# Reworking a nanobody interface on a DUF6966 domain: changes at positions 33, 52, 53, 57, 58, 98, 100, 103 and 105

The target is a DUF6966 domain-containing protein from the Terrabacteria group.

Target sequence: MDYYLQALQTMHYILNSQNDPNAWFENWVKWISKDITDWEFRQNTDHHIRAYGGMGSFNDLPQIRGGNGNYSIIFDLLRSFCYRFAHLYGKVNKPLDELEEEILHDICNADYQPYKVVNEQVTDYLRAGTLLKNIDVIR

Starting nanobody (the binder): QVQLVESGGGLVQPGGSLRLSCAASRSISSLDILGWYRQAPGKERESVASHELDGDTYYADSVKGRFTISRDNAKNTVYLQMNSLKPEDTAVYYCTTYSLDTYELSWGQGTQVTVSS

This is the structural model for those sequences.
Amino acid sequence: MDYYLQALQTMHYILNSQNDPNAWFENWVKWISKDITDWEFRQNTDHHIRAYGGMGSFNDLPQIRGGNGNYSIIFDLLRSFCYRFAHLYGKVNKPLDELEEEILHDICNADYQPYKVVNEQVTDYLRAGTLLKNIDVIR
Amino acid sequence: QVQLVESGGGLVQPGGSLRLSCAASRSISSLDILGWYRQAPGKERESVASHELDGDTYYADSVKGRFTISRDNAKNTVYLQMNSLKPEDTAVYYCTTYSLDTYELSWGQGTQVTVSS
Repeated sequence: MDYYLQALQTMHYILNSQNDPNAWFENWVKWISKDITDWEFRQNTDHHIRAYGGMGSFNDLPQIRGGNGNYSIIFDLLRSFCYRFAHLYGKVNKPLDELEEEILHDICNADYQPYKVVNEQVTDYLRAGTLLKNIDVIR
Repeated sequence: QVQLVESGGGLVQPGGSLRLSCAASRSISSLDILGWYRQAPGKERESVASHELDGDTYYADSVKGRFTISRDNAKNTVYLQMNSLKPEDTAVYYCTTYSLDTYELSWGQGTQVTVSS
């Protein structure tokens, strides 16, 4: 299954769902939209790598709301996954599915993961290829 | 679902030209990406040309300067003008679309282009 594509699409969905009267998320919706199409059509991650670094980067988003509080948890996991995947893809000699699974495993075993039950559901849906379809049933 | 129908493929000599057409079942002005892929026998598919987000246009390095993507919104049709064709351009060419509203990638059935003496 393509975990990176699902993660990008799910982040795009979550960002696009935010009540955004000051347009704080709008530019990141556009940014992730390009990441999705760069990956879908060309398997290129360079644009996503450039989302990180410094003040005001993708790591400095306003508080994400929704999903009964779960959207922020889900988004944080997916952002961590996409960051690591984009930096490693094409740079390690490893099959794509093996790389994706190792990153997911490493993120889910980190001690800084206080939302284990939510993260396990995200992981299960990623593996099933159904994360976006099931985003709103995660508890 | 967008239905896509390609036409205009065929056999052409090296140096020749073809124009591919792709008719869409709904308005192409509402689709986020409109493009062309190709796949030669025994090779992976590759993106050839596309209308990208914010008006950008992508071309693969192998076709830059020879191929031109264009569209006619009134006819719901995307075109690929292929000039200076080479034997390595021989492939099945697929029209593709992507919608960020539904996260759906749609493909046509493909049209064969063969460049041969």

Structures and outcomes alike are computed, not measured: the effects on binding were predicted by scoring interfaces that a model had generated. Residues are numbered sequentially along each chain shown, not by an antibody scheme.

## Trial 1: Y103→A

The first change replaced tyrosine with alanine at position 103, in the binder's CDR3. Predicted effect: probably a much worse binder, so the starting design remained the current lead. Y103 had packed on the target's Q9, H12 and L132, and its side chain had hydrogen-bonded to H12 and to the backbone of Y13. With A103 the model no longer settled on a placement it could trust, so there are no new contacts to read. The likely reason is that alanine has neither the ring nor the hydroxyl that made those contacts.

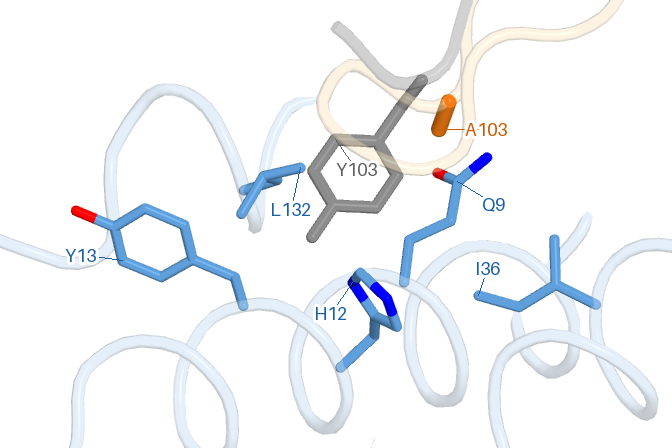
Close-up of Y103→A laid onto the earlier design's pose, with the old side chain in gray, the new one in orange and the target's Q9, H12, Y13, I36 and L132 in blue. The close-ups each come from a single predicted structure, whose polar contacts are dashed; a bond that most other predictions lack is treated as absent in the text.

## Trial 2: L53→S/Y58→R/L105→F

This trial made two changes in CDR2, at 53 and 58, and one in CDR3, at 105. Once the triple variant was considered, binding to the target was expected to decrease relative to the current lead, which was kept. L53 had packed on the target's S33, and S53 found no lasting partner. R58 kept the packing of Y58 on the target's R42 and added a salt bridge with D38, while F105 stayed against F41 as L105 had. Elsewhere the binder's E52 gained a hydrogen bond to T37 and its D56 a salt bridge with K34, but Y98 lost its packing on E40 and F41. The new polar contacts evidently didn't make up for the losses in the prediction, though the trial can't say which change was responsible.

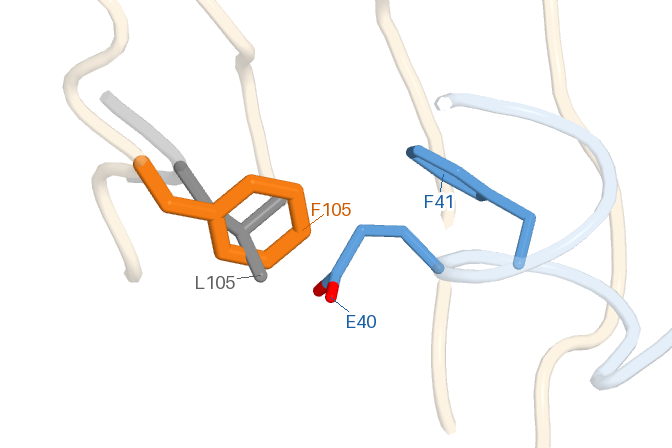
Close-up of L105→F, with the target's E40 and F41.

## Trial 3: L53→K

Here leucine 53, in CDR2, became lysine on its own. Introduced into the current lead, K53 produced a predicted loss in binding, and the change was dropped. L53's packing on the target's S33 disappeared, and the lysine made no steady contact in its place. Nearby, the binder's S47 picked up a hydrogen bond to the backbone of F41 while Y37 lost its own to the same residue, so that exchange looks roughly even. The simplest inference is that a long, charged side chain doesn't replace leucine's nonpolar contact here.

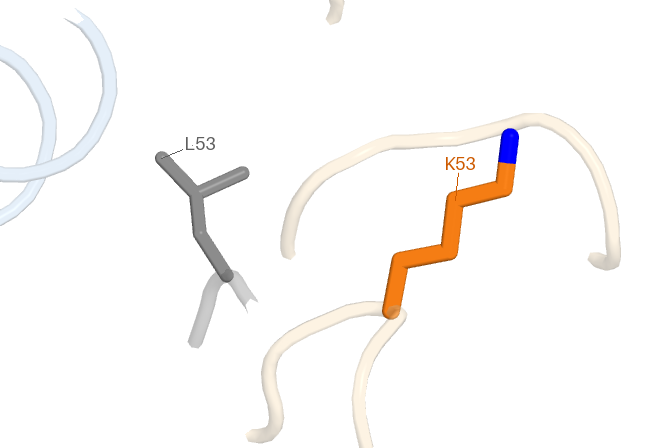
Close-up of L53→K, with the old binder laid onto the new pose; no target residue lies close enough to be drawn.

## Trial 4: Y98→F

Tyrosine 98, in CDR3, became phenylalanine, a change that removes only a hydroxyl group. Under Y98→F, predicted binding to the target was far worse, and the current lead stood. Y98 had hydrogen-bonded to the target's Q9 and packed on I36, E40 and F41. The variant gave no reliable pose, so its contacts can't be compared one by one. Because phenylalanine keeps the aromatic ring, the lost hydroxyl, and with it the hydrogen bond to Q9, is the probable cause.

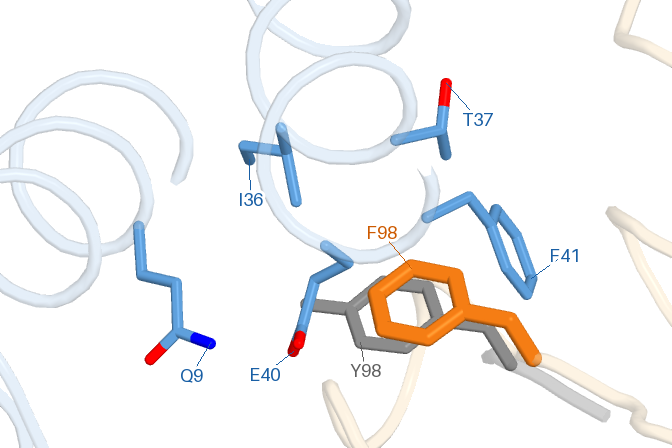
Close-up of Y98→F, with the target's Q9, I36, T37, E40 and F41.

## Trial 5: L100→F

Leucine 100, also in CDR3, became phenylalanine. Predicted effect: probably a better binder, and F100 was carried forward in a new current lead. L100 had packed on the target's S33 and I36. F100 kept both and reached H12 as well, at the cost of Y98's packing on E40. A larger, aromatic side chain probably fills more of the space between these helical residues.

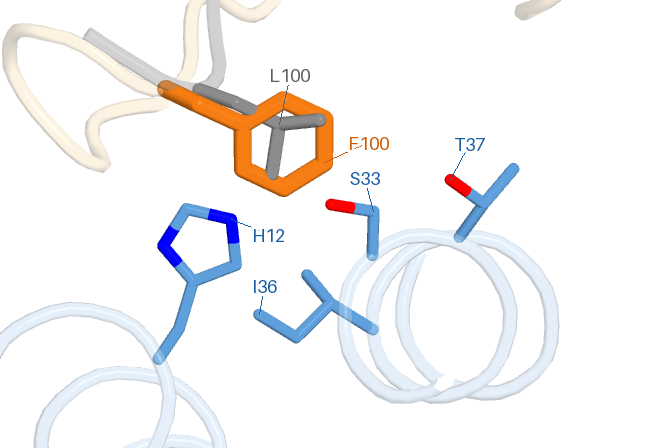
Close-up of L100→F, with the target's H12, S33, I36 and T37.

## Trial 6: Y58→E/Y98→V/Y103→S

Three tyrosines were replaced together, one in CDR2 and two in CDR3. Once this variant was considered, binding was expected to decrease sharply relative to the current lead, which didn't change. Before the trial, Y58 packed on the target's R42; Y98 hydrogen-bonded to Q9 and packed on I36; and Y103 packed on Q9, H12, Y13 and L132, with hydrogen bonds to H12 and to the backbone of Y13, plus one from its own backbone to Q9. The model placed none of the replacements with confidence. Removing three aromatic side chains at once plausibly strips away much of the interface, but the shares can't be separated.

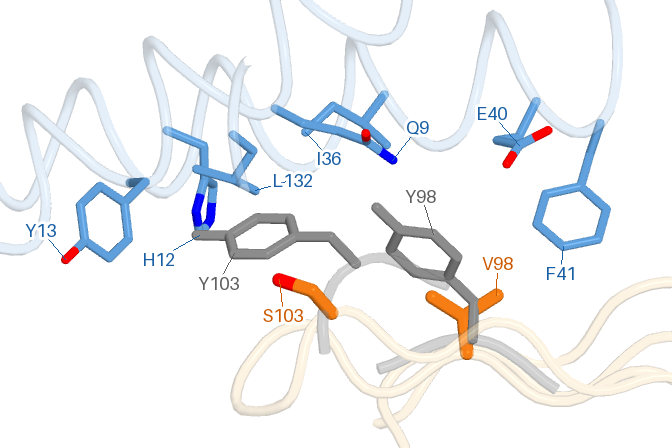
Close-up of Y103→S and Y98→V laid onto the earlier design's pose, with the target's Q9, H12, Y13, I36, E40, F41 and L132.

## Trial 7: L53→Y

Position 53 was changed alone again, this time to tyrosine. Introduced into the current lead, Y53 produced a predicted loss in binding and was not kept. As with lysine, the packing on the target's S33 vanished and the new side chain held no lasting contact. The binder's L105 gained packing on E40, which didn't compensate. Tyrosine is bulkier and more polar than leucine, and one or both traits may explain why it didn't settle against S33.

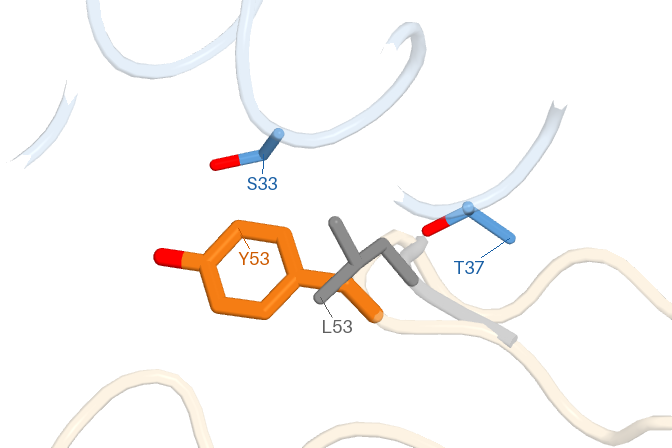
Close-up of L53→Y, with the target's S33 and T37.

## Trial 8: Y103→Q

Tyrosine 103 became glutamine, which is polar but has no ring. Under Y103→Q, predicted binding was far worse, and the current lead was retained. The old side chain's packing on the target's Q9, H12, Y13 and L132, and its hydrogen bonds to H12 and the backbone of Y13, had no dependable counterpart, since the model gave no trustworthy pose. Glutamine can form hydrogen bonds, so the missing aromatic ring is the likelier problem.

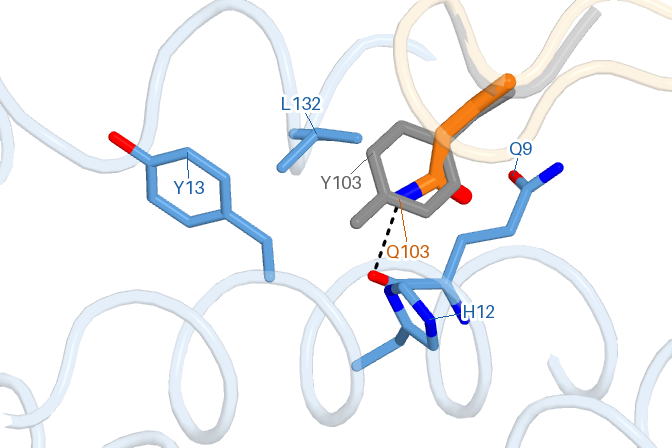
Close-up of Y103→Q, with the target's Q9, H12, Y13 and L132.

## Trial 9: L53→I/Y98→I/F100→L

This trial put isoleucine at 53 and 98 and returned position 100 to leucine. Predicted effect: probably a much worse binder, so F100 and its neighbors stayed. I53 kept only a marginal touch on the target's S33. I98 lost the hydrogen bond to Q9 and the packing on I36, though it now lay against E40 and F41. L100 still met H12 and S33 but not I36. The binder's S50 gained packing on F41 as L105 lost its own. Isoleucine can't form tyrosine's side-chain hydrogen bond, which probably contributed, but the three changes weren't tested apart.

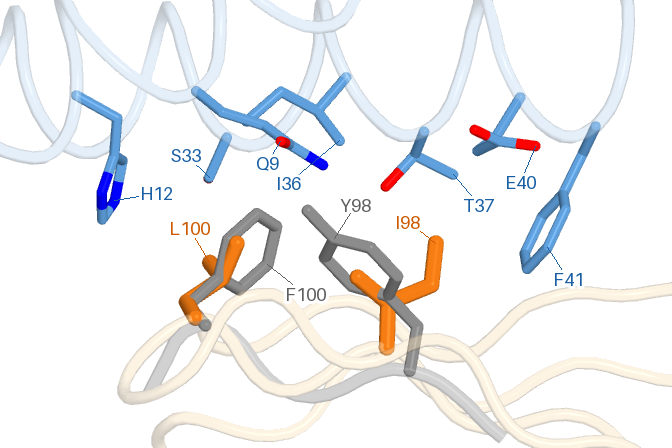
Close-up of F100→L and Y98→I, with the target's Q9, H12, S33, I36, T37, E40 and F41.

## Trial 10: L53→I/Y58→D/F100→Y

Isoleucine returned at 53, this time with aspartate at 58 and tyrosine at 100. Once this variant was considered, binding was expected to fall far below that of the current lead, which was left alone. L53 had packed on the target's S33, Y58 on R42, and F100 on H12, S33 and I36. None of the three new side chains had a confident placement. The contacts therefore don't explain the result, and it can't be pinned on any one change.

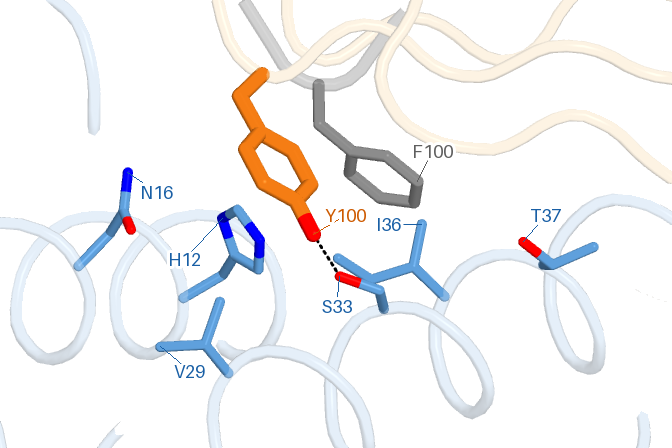
Close-up of F100→Y, with the target's H12, N16, V29, S33, I36 and T37.

## Trial 11: Y58→W

Tyrosine 58, in CDR2, became tryptophan, exchanging one aromatic side chain for a larger one. Introduced into the current lead, it produced a predicted loss in binding and was set aside. W58 still packed on the target's R42, so the direct contact survived. Around it, S47 gained a hydrogen bond to the backbone of F41, S50 gained packing on F41, and E52 exchanged packing on T37 for a hydrogen bond to it. L53, however, lost S33. The larger ring may have disturbed its CDR2 neighbors, though the mixed contacts don't settle the matter.

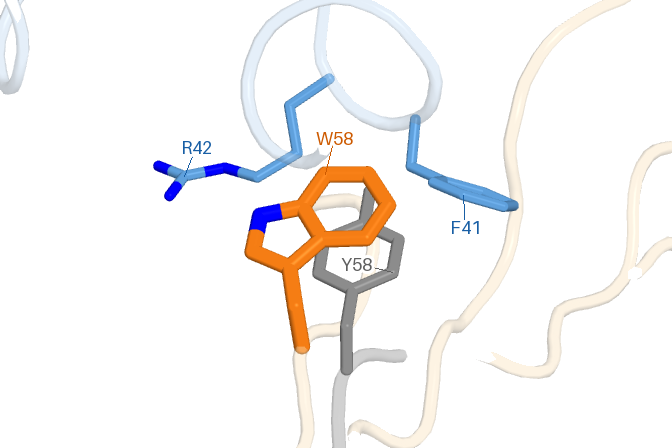
Close-up of Y58→W, with the target's F41 and R42.

## Trial 12: Y103→F

Phenylalanine was placed at 103, keeping the ring of tyrosine but not its hydroxyl. Under Y103→F, predicted binding to the target was worse, and Y103 was kept. F103 still packed on the target's Q9, H12 and L132, but its packing on Y13 and all three hydrogen bonds, to Q9, H12 and the backbone of Y13, were gone. Y98 regained packing on E40. The ring seems to preserve much of the contact, while the lost hydroxyl plausibly accounts for the missing side-chain hydrogen bonds.

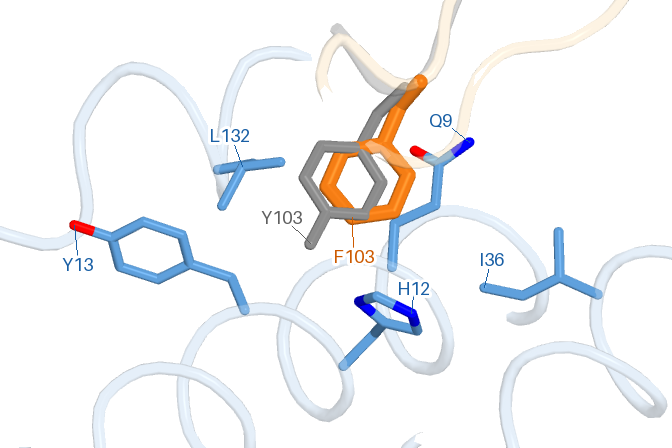
Close-up of Y103→F, with the target's Q9, H12, Y13, I36 and L132.

## Trial 13: I33→V/T57→L/L105→R

This trial changed one residue in each CDR: 33 in CDR1, 57 in CDR2 and 105 in CDR3. Predicted effect: probably a better binder, and all three changes were carried into a new current lead. V33 packed on the target's T37 and F41 just as I33 had, and position 57 made no steady contact before or after. R105 kept the packing on F41 and added a salt bridge with E40 and a hydrogen bond to its backbone. T96 also gained packing on F41 and Y98 on E40, while S47 lost F41. Arginine's positive charge beside the acidic E40 is the most visible reason for a gain, but the three changes were never separated.

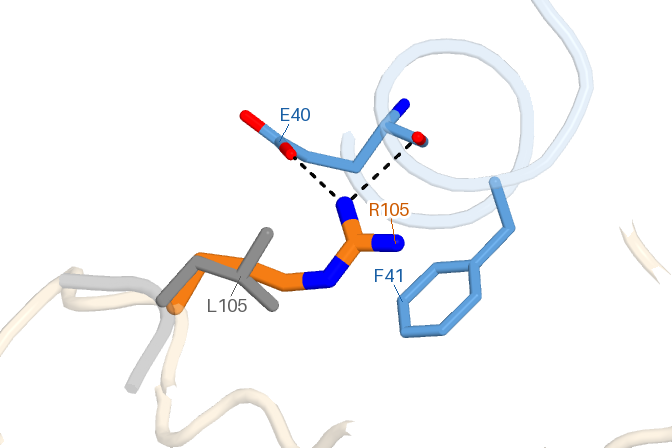
Close-up of L105→R, with the target's E40 and F41.

## Trial 14: Y103→T

Threonine, small but still carrying a hydroxyl, was tried at 103. Once Y103→T was considered, binding was expected to decrease greatly relative to the current lead, so tyrosine stayed. T103 packed only on the target's Q9; the contacts with H12, Y13 and L132 were lost, including both side-chain hydrogen bonds. L53 also let go of S33. A hydroxyl on so short a side chain is probably no substitute for tyrosine's reach and ring.

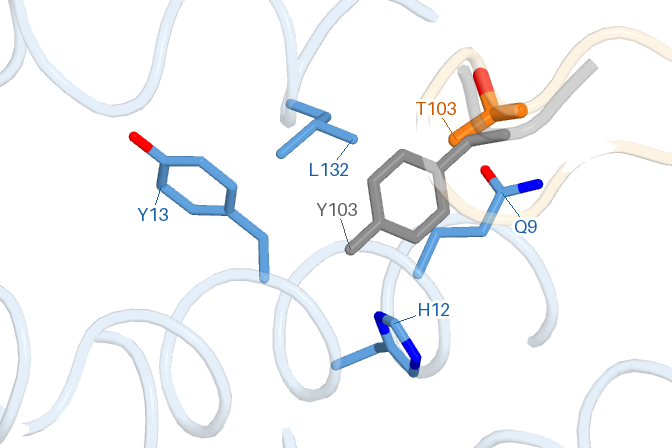
Close-up of Y103→T, with the target's Q9, H12, Y13 and L132.

## Trial 15: Y58→W

The tryptophan change at 58 was repeated, now in the lead carrying V33, L57, F100 and R105. Introduced there, it produced no net change in predicted binding, and the lead kept Y58. W58 packed on the target's R42 just as Y58 had, and no other contact shifted. Either aromatic side chain seems able to cover R42 in this setting.

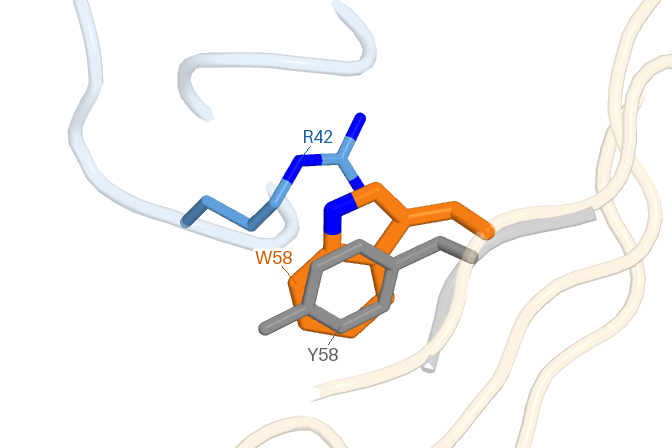
Close-up of Y58→W, with the target's R42.

## Trial 16: Y58→K/Y98→L/Y103→V

The same three tyrosines as in trial 6 were replaced, now by lysine, leucine and valine. Under this combination, predicted binding was far worse, and the current lead held. At stake were Y58's packing on the target's R42, Y98's hydrogen bond to Q9 and packing on I36, E40 and F41, and the whole set of Y103 contacts around H12 and Y13. No replacement was placed reliably. Leucine and valine can't make tyrosine's side-chain hydrogen bonds, and lysine brings a positive charge close to R42; any of these could have contributed.

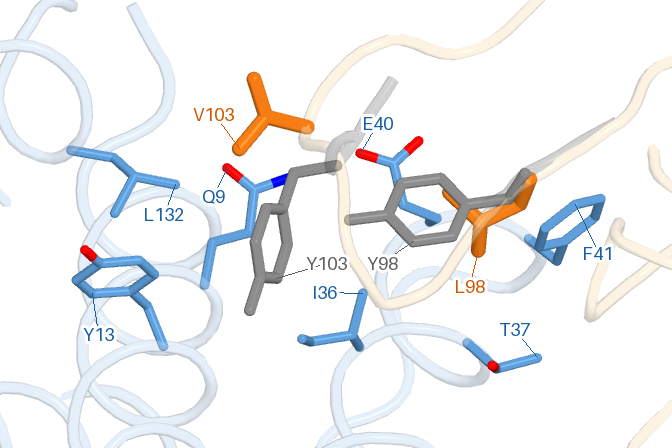
Close-up of Y103→V and Y98→L laid onto the earlier design's pose, with the target's Q9, Y13, I36, T37, E40, F41 and L132.

## Trial 17: E52→M/Y98→F/F100→L

This trial changed glutamate 52, in CDR2, to methionine, along with two changes in CDR3. Predicted effect: probably a much worse binder, and none of the three was adopted. M52 packed on the target's T37 and F41 but gave up E52's salt bridge with R42, along with its unfavorable closeness to the like-charged D38. F98 kept I36 and F41 but lost E40 and the hydrogen bond to Q9. L100 held on to H12, S33 and I36. S47, S50 and L53 gained contacts, while Y37 lost its hydrogen bond to the backbone of F41 and T96 its packing there. The lost polar contacts are a reasonable suspect, but the blame can't be divided.

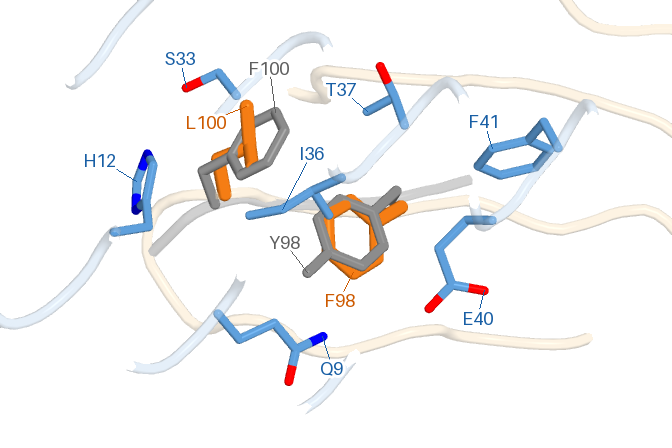
Close-up of Y98→F and F100→L, with the target's Q9, H12, S33, I36, T37, E40 and F41.

## Trial 18: L53→V/Y58→S/Y103→N

Valine, serine and asparagine went in at 53, 58 and 103. Once this variant was considered, binding was expected to drop far below that of the current lead, which again stood. L53's packing on the target's S33, Y58's on R42 and Y103's broad contacts with Q9, H12, Y13 and L132 were all put at risk, and the model offered no confident pose for the replacements. All three side chains are smaller than those they replaced, which may have left the surface poorly covered.

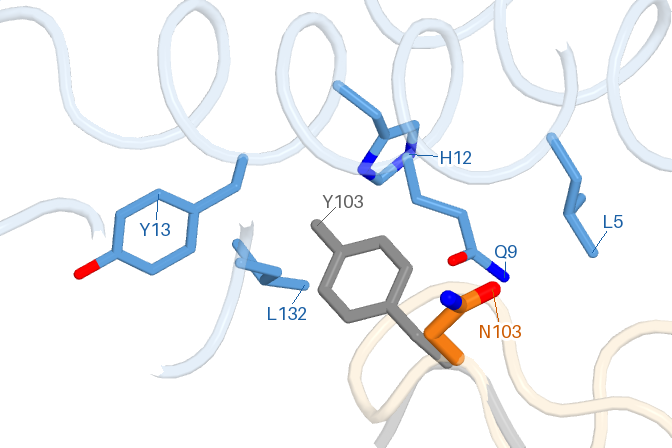
Close-up of Y103→N laid onto the earlier design's pose, with the target's L5, Q9, H12, Y13 and L132.

## The final design: I33→V/T57→L/L100→F/L105→R

The best design overall was the lead set in trial 13. It differs from the start by these four changes, is predicted to bind far better, and has a confidently modelled interface.

Final nanobody: QVQLVESGGGLVQPGGSLRLSCAASRSISSLDVLGWYRQAPGKERESVASHELDGDLYYADSVKGRFTISRDNAKNTVYLQMNSLKPEDTAVYYCTTYSFDTYERSWGQGTQVTVSS

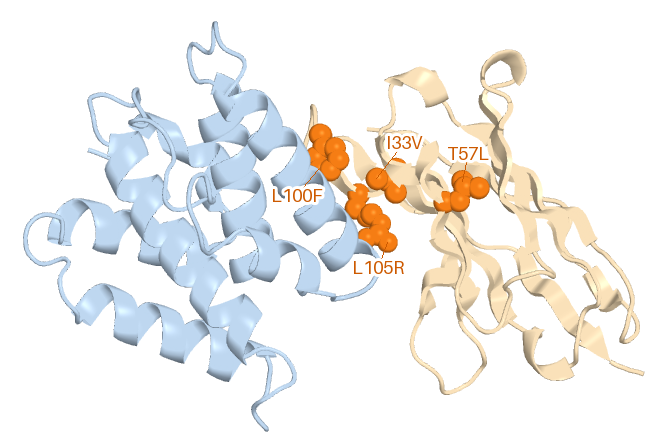
The whole final complex, with the target in pale blue, the binder in pale orange and the side chains that differ from the start as orange spheres.

## What this target wants from a binder

The predictions favor a CDR3 built on aromatic side chains that can also form hydrogen bonds. Position 103 is the clearest case: tyrosine packs among Q9, H12, Y13 and L132 and hydrogen-bonds to H12 and the backbone of Y13. Phenylalanine cost less than alanine, glutamine or threonine, so both the ring and the hydroxyl appear to matter. Position 98 also wants tyrosine, for Q9 and the I36, E40 and F41 surface; losing the hydroxyl alone was predicted to be very costly.

At 100, phenylalanine was favored over leucine against H12, S33 and I36. At 105, arginine suits acidic E40 while still covering F41, although its benefit was seen only alongside V33 and L57, whose own contributions remain unknown.

In CDR2, leucine at 53 is best left in place against S33: lysine and tyrosine each lost that contact, and serine, isoleucine and valine appeared only in losing combinations. Position 58 wants an aromatic side chain over R42, with tyrosine the safer choice, since tryptophan was predicted to be worse in one lead and neutral in the next. Keeping glutamate at 52, for its salt bridge with R42, is sensible but less certain, because its replacement was tested only in company.

What to avoid, above all, is trading the CDR3 tyrosines for small, aliphatic or ringless polar side chains. New charges are worth adding where an opposite charge on the target lies within reach, but not at the expense of the packing already there.